# Loop substitutions in a nanobody against Bacteroides immunity protein 27

The site on immunity protein 27, from a Bacteroides polymorphic toxin system, posed a problem of mixed chemistry. Its nonpolar side chains lay among acids, lysines and glycine-rich loops, so a binder had to cover hydrophobic surface without stranding polar groups.

Target sequence: MIYSNETEFAGSWLLENGNVKDDNVSMRIKDLIVNYLSEIAMTDDGWQRLYQDPNDGRYWELSYPHSDWEGGGPPSLKNISQLEAKNKYKI

Starting nanobody (VHH): EVQLVESGGGLVQPGGSLRLSCAASGRTSNSLTMAWFRQAPGQEREFVAGIDWNGRNTLYADSVRGRFTNSRDNSKNTLYLQMNSLRAEDTAVYYCAAGVWPHIERLRNEDGLDYWGQGTLVTVSS

Backbone model:
């Protein structure tokens, strides 16, 4: 579930005993895209993905702002407008 | 809910071949990073092979490199493992696993794998 005043989730990586771990925000992004949000589309390379909230209809874009990091970096999930979603994802 | 169903296991002679399949269904099934793991009796589950969501990058455990080929057909949402030159030590239950992250290099530690199949038994015996 996502509250109406939430518009962006920016994940980070944590370092524990030399191991990369997802932070709480990254884990929440995973929970949202696995259990709550509806997948709509993705870019041809798969690094940007469009989801929709089934309750309020808002569009959410999953991206990886640090995709140049080994392992792809932590995720980011950002609300985007319907117009931006339609233009970018051919919907 | 993503569901993974393995098939293709069986009894095979040393030096023989088998092809395992893993059919994926449900939400986000065509955007998953996927992998094969195996577990022999009394042993910890170990990584065998991984492939990213578009099929461009693959990883293999050293023990299977050159003998096993991991591939996927995204039009059928199916992951394949072609196993050649099979050996007795390849005997195990083989599991298909999948995750939503693009972190193929983290698959060796089961990192980011959210969905698991029930497994299919491969027995390599003379």

All complexes were modeled, and all binding outcomes were predicted from them rather than measured. Residues were numbered sequentially along each chain, without an antibody numbering scheme. Each variant carried substitutions in the binder and was compared with the template, the best design up to that point.

## V100E and W101H

The predicted effect of V100E and W101H on affinity was detrimental. Both made CDR3 more polar. Neither the starting design nor the variant docked reliably, so no contact could explain the decline.

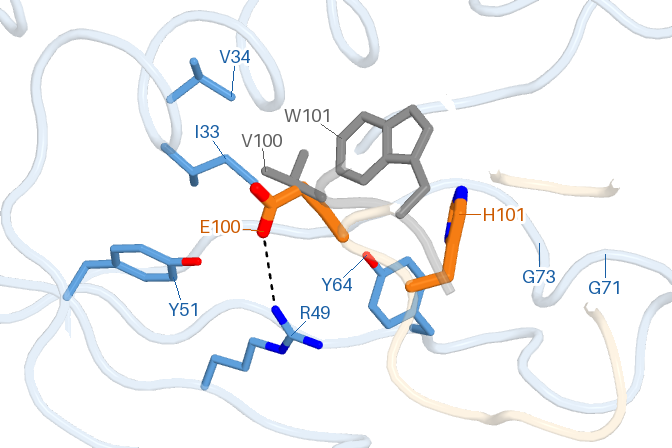
V100E and W101H near target I33, V34, R49 and Y64, with old side chains gray, new ones orange and target residues blue. These views use one predicted model apiece and draw its polar contacts as dashes; the text follows the consensus of the predictions, so the two can differ.

## N54L and P102T

N54L and P102T were predicted to impair binding. They removed a CDR2 amide and a backbone-constraining CDR3 proline, and the complex stayed poorly defined.

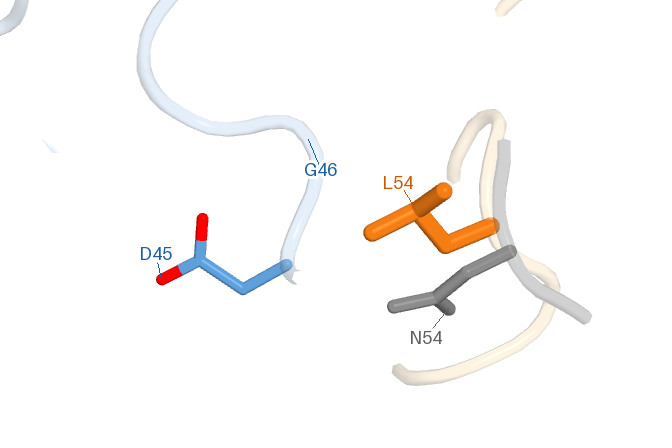
N54L near target D45 and G46.

## W53G and W101M

For W53G and W101M, the computed verdict was roughly neutral. CDR2 and CDR3 each lost a tryptophan, but comparing two uncertain complexes said little about either ring's value.

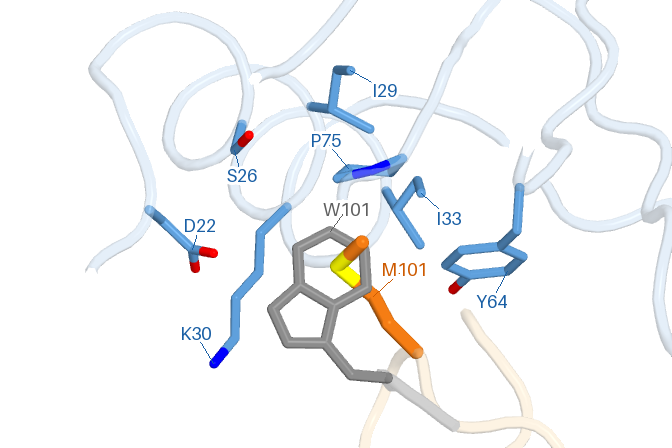
W101M near target D22, I29, K30 and P75.

## S31V and R106G

With S31V and R106G, the binder was expected to bind less tightly. CDR1 lost a hydroxyl and CDR3 a positive charge, with no dependable model to show which mattered.

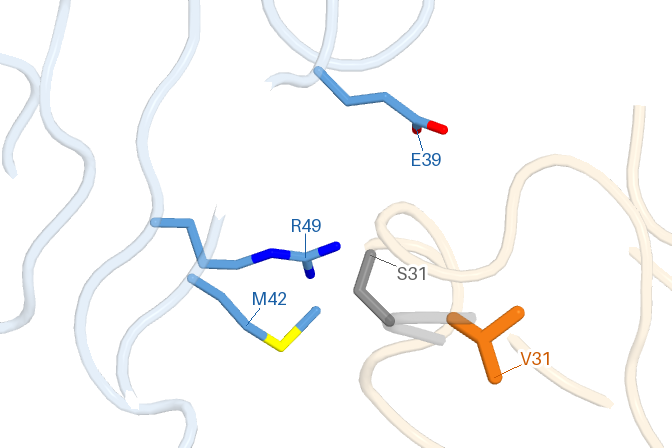
S31V near target E39, M42 and R49.

## V100I and D114P

With V100I and D114P, predicted binding weakened. CDR3 gained bulk and traded an acid for a rigid proline, while its placement remained unresolved.

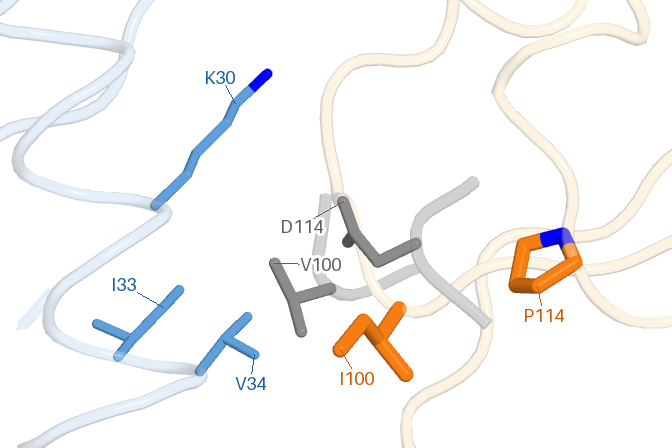
V100I and D114P near target K30, I33 and V34.

## W53F and W101L

W53F and W101L were predicted to be about affinity-neutral. These smaller hydrophobic side chains gave no settled complex, and the starting design remained the template.

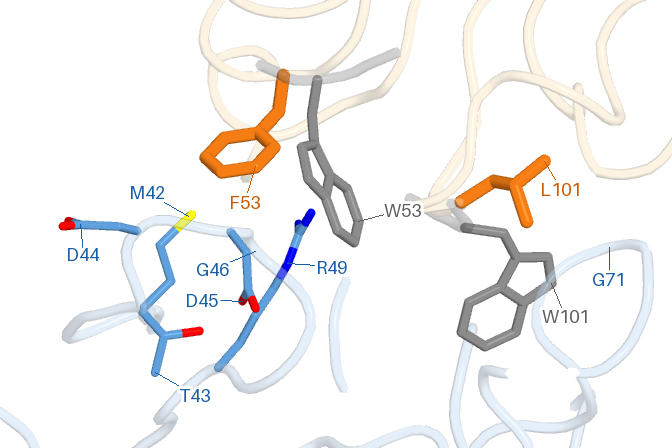
W53F and W101L near target M42, D44, D45, G46 and R49.

## S29W and T33S

The predicted effect of S29W and T33S was strongly beneficial, and this variant became the template. The binder now docked in a defined way, with CDR3 against the target's helix and neighboring loops. Neither new CDR1 residue held a persistent target contact, so the benefit may have come indirectly, through loop shape.

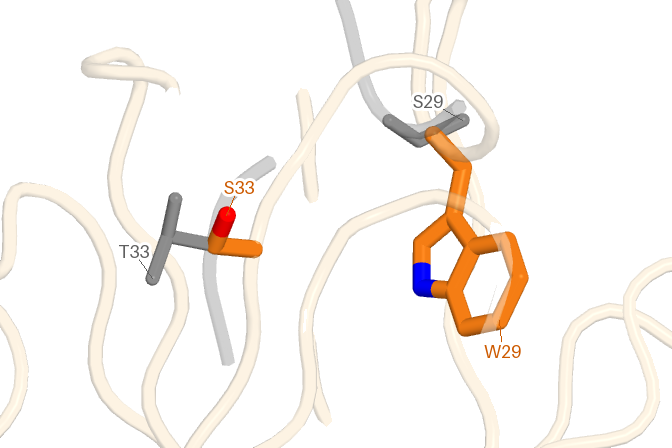
S29W and T33S, with no target residue close enough to be drawn.

## R27Q and W53N

R27Q and W53N were predicted to be highly detrimental. CDR1 R27 had lacked a lasting contact, and Q27 only grazed target I33 and E39. W53 had lain against target M42 and the D44–G46 loop, which the small N53 merely brushed, suggesting a need for broader coverage. Binder D114 also left target V34.

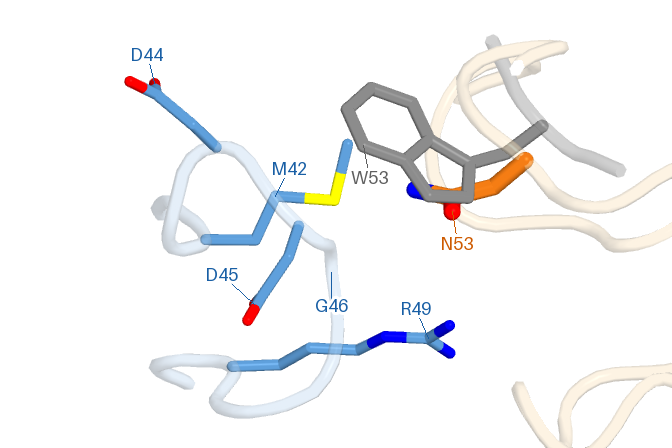
W53N near target M42, D44, D45, G46 and R49.

## H103I, D114A and Y115R

For H103I, D114A and Y115R in CDR3, the computed verdict was strongly unfavorable, and docking became unreliable. H103 had nestled against target W47, Y64, G71 and G72 and hydrogen-bonded to the backbone of G71 and G73, which an isoleucine side chain cannot do. D114 had formed a salt bridge with target K30, and both D114 and Y115 had touched target V34. Any of these losses could have contributed.

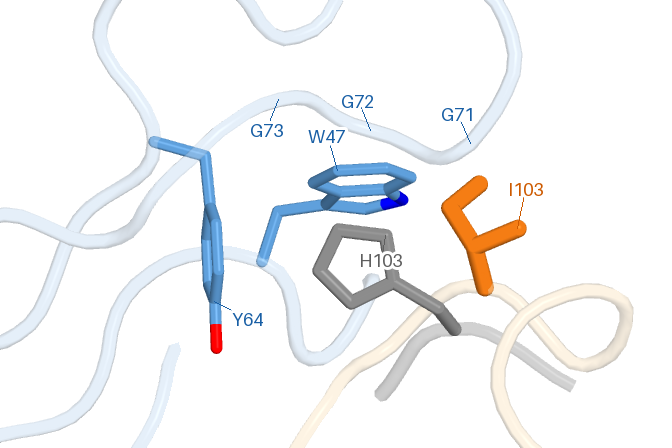
H103I near target W47, Y64 and G71–G73.

## R106L and Y115F

With R106L and Y115F, the binder was expected to bind far less tightly, and it had no clear placement. Phenylalanine retained the ring that had met target V34, whereas leucine could not replace the salt bridge from R106 to target D22. The lost charge was the likelier cause, though it was not isolated.

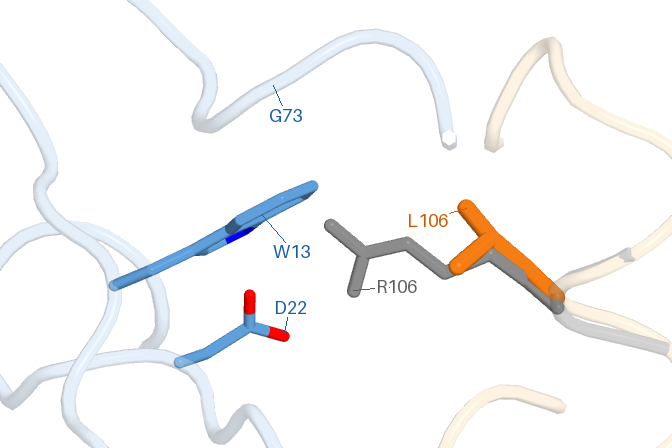
R106L, overlaid on the template's pose, near target W13, D22 and G73.

## W53M and P102W

With W53M and P102W, predicted binding weakened sharply and the defined complex was lost. Flexible methionine replaced the ring covering target M42 and D44–G46. Compact P102 had fitted against target W47 and Y64, where tryptophan may have been too large.

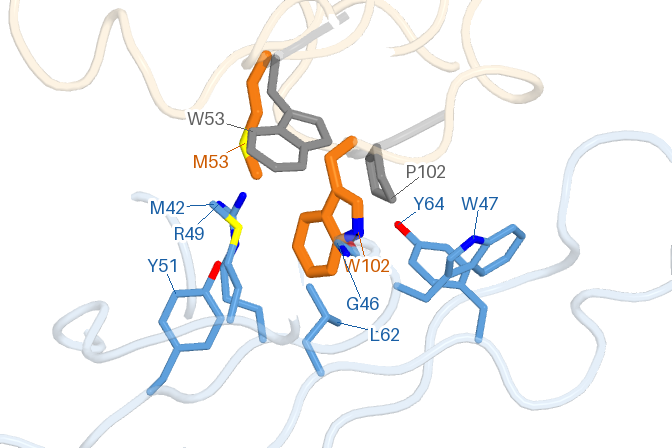
W53M and P102W near target M42, G46, W47 and Y64.

## W53H, H103I and Y115D

W53H, H103I and Y115D were predicted to be strongly affinity-reducing, with no trustworthy docking. The ring beside target M42 became smaller and more polar, the side chain bonding to the target's glycine loop was again removed, and an acid replaced the ring on nonpolar target V34. Their effects could not be separated.

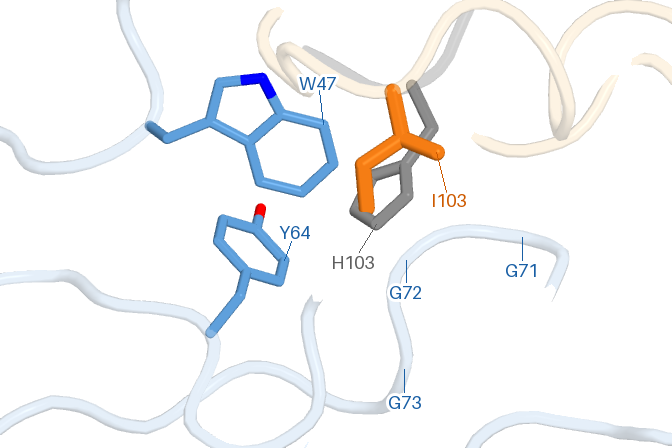
H103I near target W47, Y64 and G71–G73.

## S31A and R106Q

The predicted effect of S31A and R106Q was severely detrimental, leaving the binder's position uncertain. S31 had touched target M42 and hydrogen-bonded to E39 and, through its backbone, to R49. Alanine lacked the hydroxyl, while glutamine kept polarity at binder position 106 but had no charge to pair with target D22.

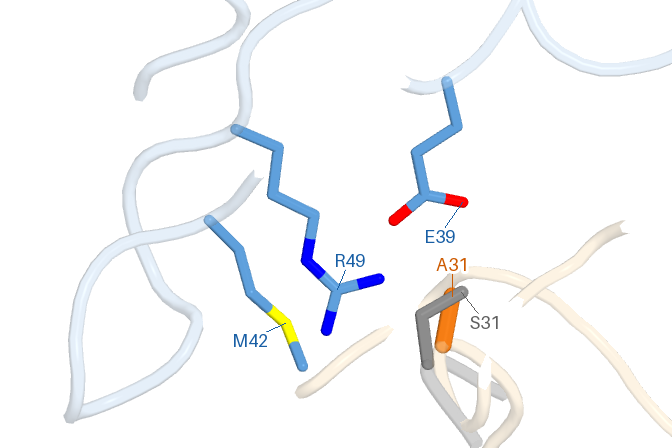
S31A, overlaid on the template's pose, near target E39, M42 and R49.

## S31D and Y115W

S31D and Y115W were predicted to harm binding greatly. W115 still rested on target V34, and D31 kept the contacts with target M42 and R49. However, a carboxylate now faced target E39 in place of a hydrogen-bond donor, making repulsion a plausible explanation.

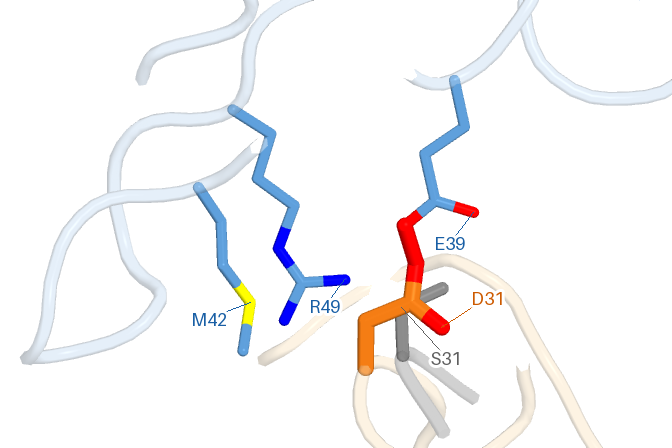
S31D near target E39, M42 and R49.

## W53L and W101Y

For W53L and W101Y, the computed verdict was unfavorable. L53 only skimmed the target patch that W53 had covered. W101 had spanned target I29, K30, I33, L62, Y64 and P75; tyrosine kept just K30 and Y64, adding a hydrogen bond to target D22. Binder H103 also lost its contacts with target Y64 and G71. The new bond apparently did not repay the lost packing.

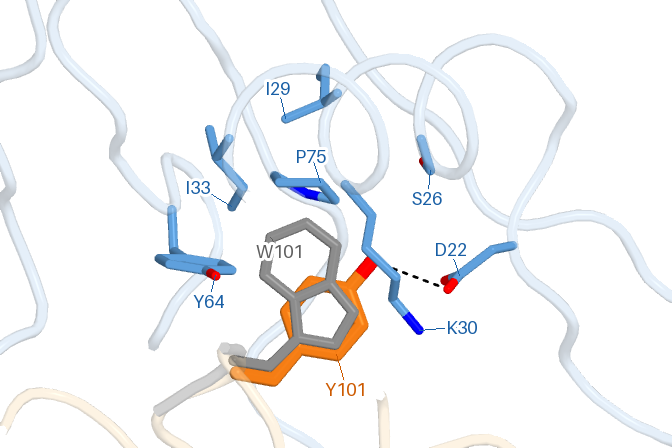
W101Y near target D22, I29, K30, I33, Y64 and P75.

## P102V and R106I

With P102V and R106I, the binder was expected to bind much less tightly, and no credible complex emerged. Valine lacked the proline ring that had met target W47 and Y64, and isoleucine removed the charge opposite target D22.

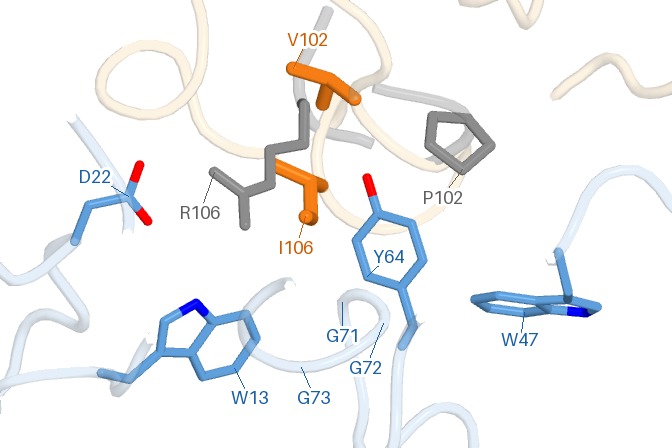
P102V and R106I near target D22, W47 and Y64.

## N30L, S31I and W53Y

With N30L, S31I and W53Y, predicted binding improved, and the variant became the template. The binder shifted on the target. N30 had scarcely reached target M42, whereas L30 found a nonpolar partner in target V34. I31 kept none of serine's contacts, so the bond to target E39 was evidently dispensable here. Y53 preserved aromatic packing against target M42, D44 and D45.

Binder R27 gained a hydrogen bond to the target V34 backbone, W29 reached target E39, and L32 met target G46. Binder V100 left target I33, and H103 lost target Y64 and G71. A better-seated CDR1 may have outweighed these losses.

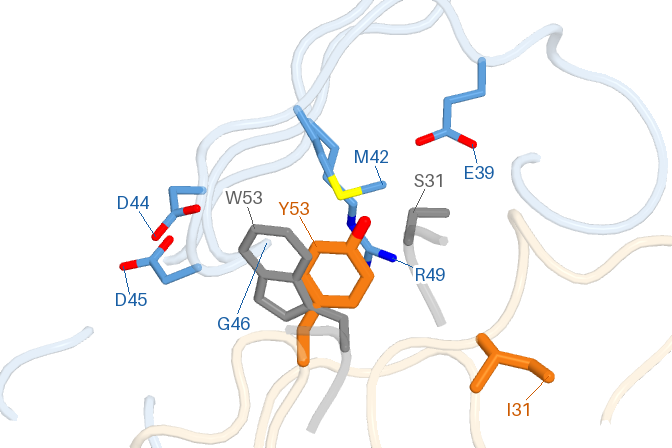
S31I and W53Y near target E39, M42, D44, D45 and R49.

## D52S and G112D

D52S and G112D were predicted to be affinity-enhancing and were carried forward. CDR2 position 52 made no lasting contact before or after, and D112, replacing a noncontacting CDR3 glycine, just grazed target V20. The gain was probably indirect: binder D111 no longer crowded the like-charged target D22, H103 met target W13 and Y64, and L32 reached target M42. Binder V100 did lose a backbone hydrogen bond to target R49.

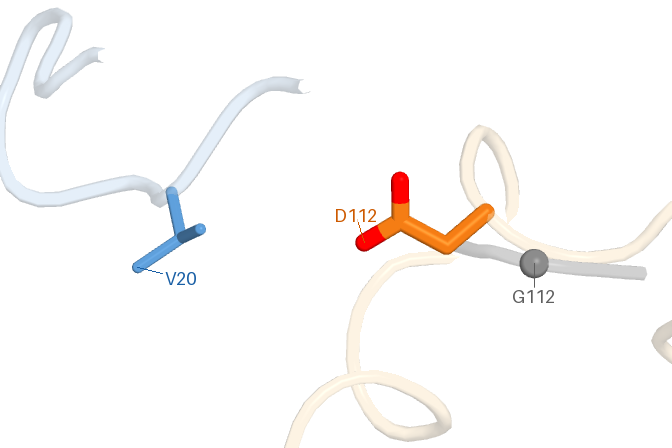
G112D near target V20.

## L32G and L113I

The predicted effect of L32G and L113I was beneficial, and both were kept. CDR1 L32 had pressed against target M42, G46 and R49, whereas glycine only brushed R49. CDR3 position 113 remained without steady contact. Removing the leucine side chain may have let its neighbors settle, since binder I31 gained a backbone hydrogen bond to target R49, Y53 reached target G46, and V100 regained target I33.

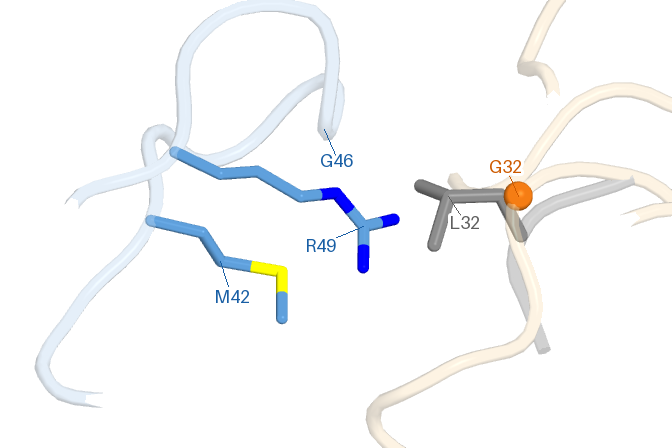
L32G near target M42, G46 and R49.

## The resulting design

The best design combined S29W, N30L, S31I, L32G, T33S, D52S, W53Y, G112D and L113I. It was predicted to bind far better than the start, through a confidently modeled interface.

Final sequence: EVQLVESGGGLVQPGGSLRLSCAASGRTWLIGSMAWFRQAPGQEREFVAGISYNGRNTLYADSVRGRFTNSRDNSKNTLYLQMNSLRAEDTAVYYCAAGVWPHIERLRNEDDIDYWGQGTLVTVSS

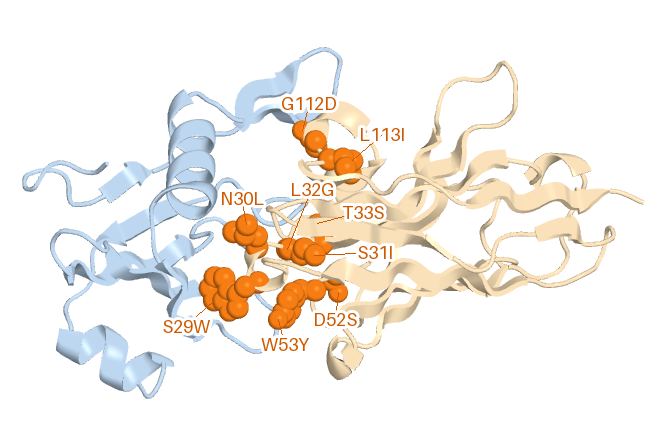
The final complex, with the target pale blue, the binder pale orange and side chains differing from the start shown as orange spheres.

## What the predictions favored

In CDR3, the predictions favored a compact hydrophobe at binder position 100 against target K30 and I33, tryptophan at 101 against D22, I29, K30 and P75, and proline at 102 against W47 and Y64. Histidine at 103 combined aromatic packing with a hydrogen bond to the target G73 backbone. Complementary charges surrounded this core: binder R106, D111 and D114 paired with target D22, K21 and K30, respectively.

In CDR1, binder R27 paired with target E39, W29 covered target E39, A41, M42 and Y51, and L30 met target V34. The backbones of W29 and I31 bonded to target R49, with glycine favored beside them at binder position 32. In CDR2, a large aromatic at 53 suited target M42 and G46, while binder N54 rested on target D45.

Once the binder had docked, the predictions disfavored variants with an acid facing target E39, no positive charge at binder position 106, small or aliphatic residues at 53, or replacements within W101–H103. Because substitutions always came in groups, these preferences remained inferences.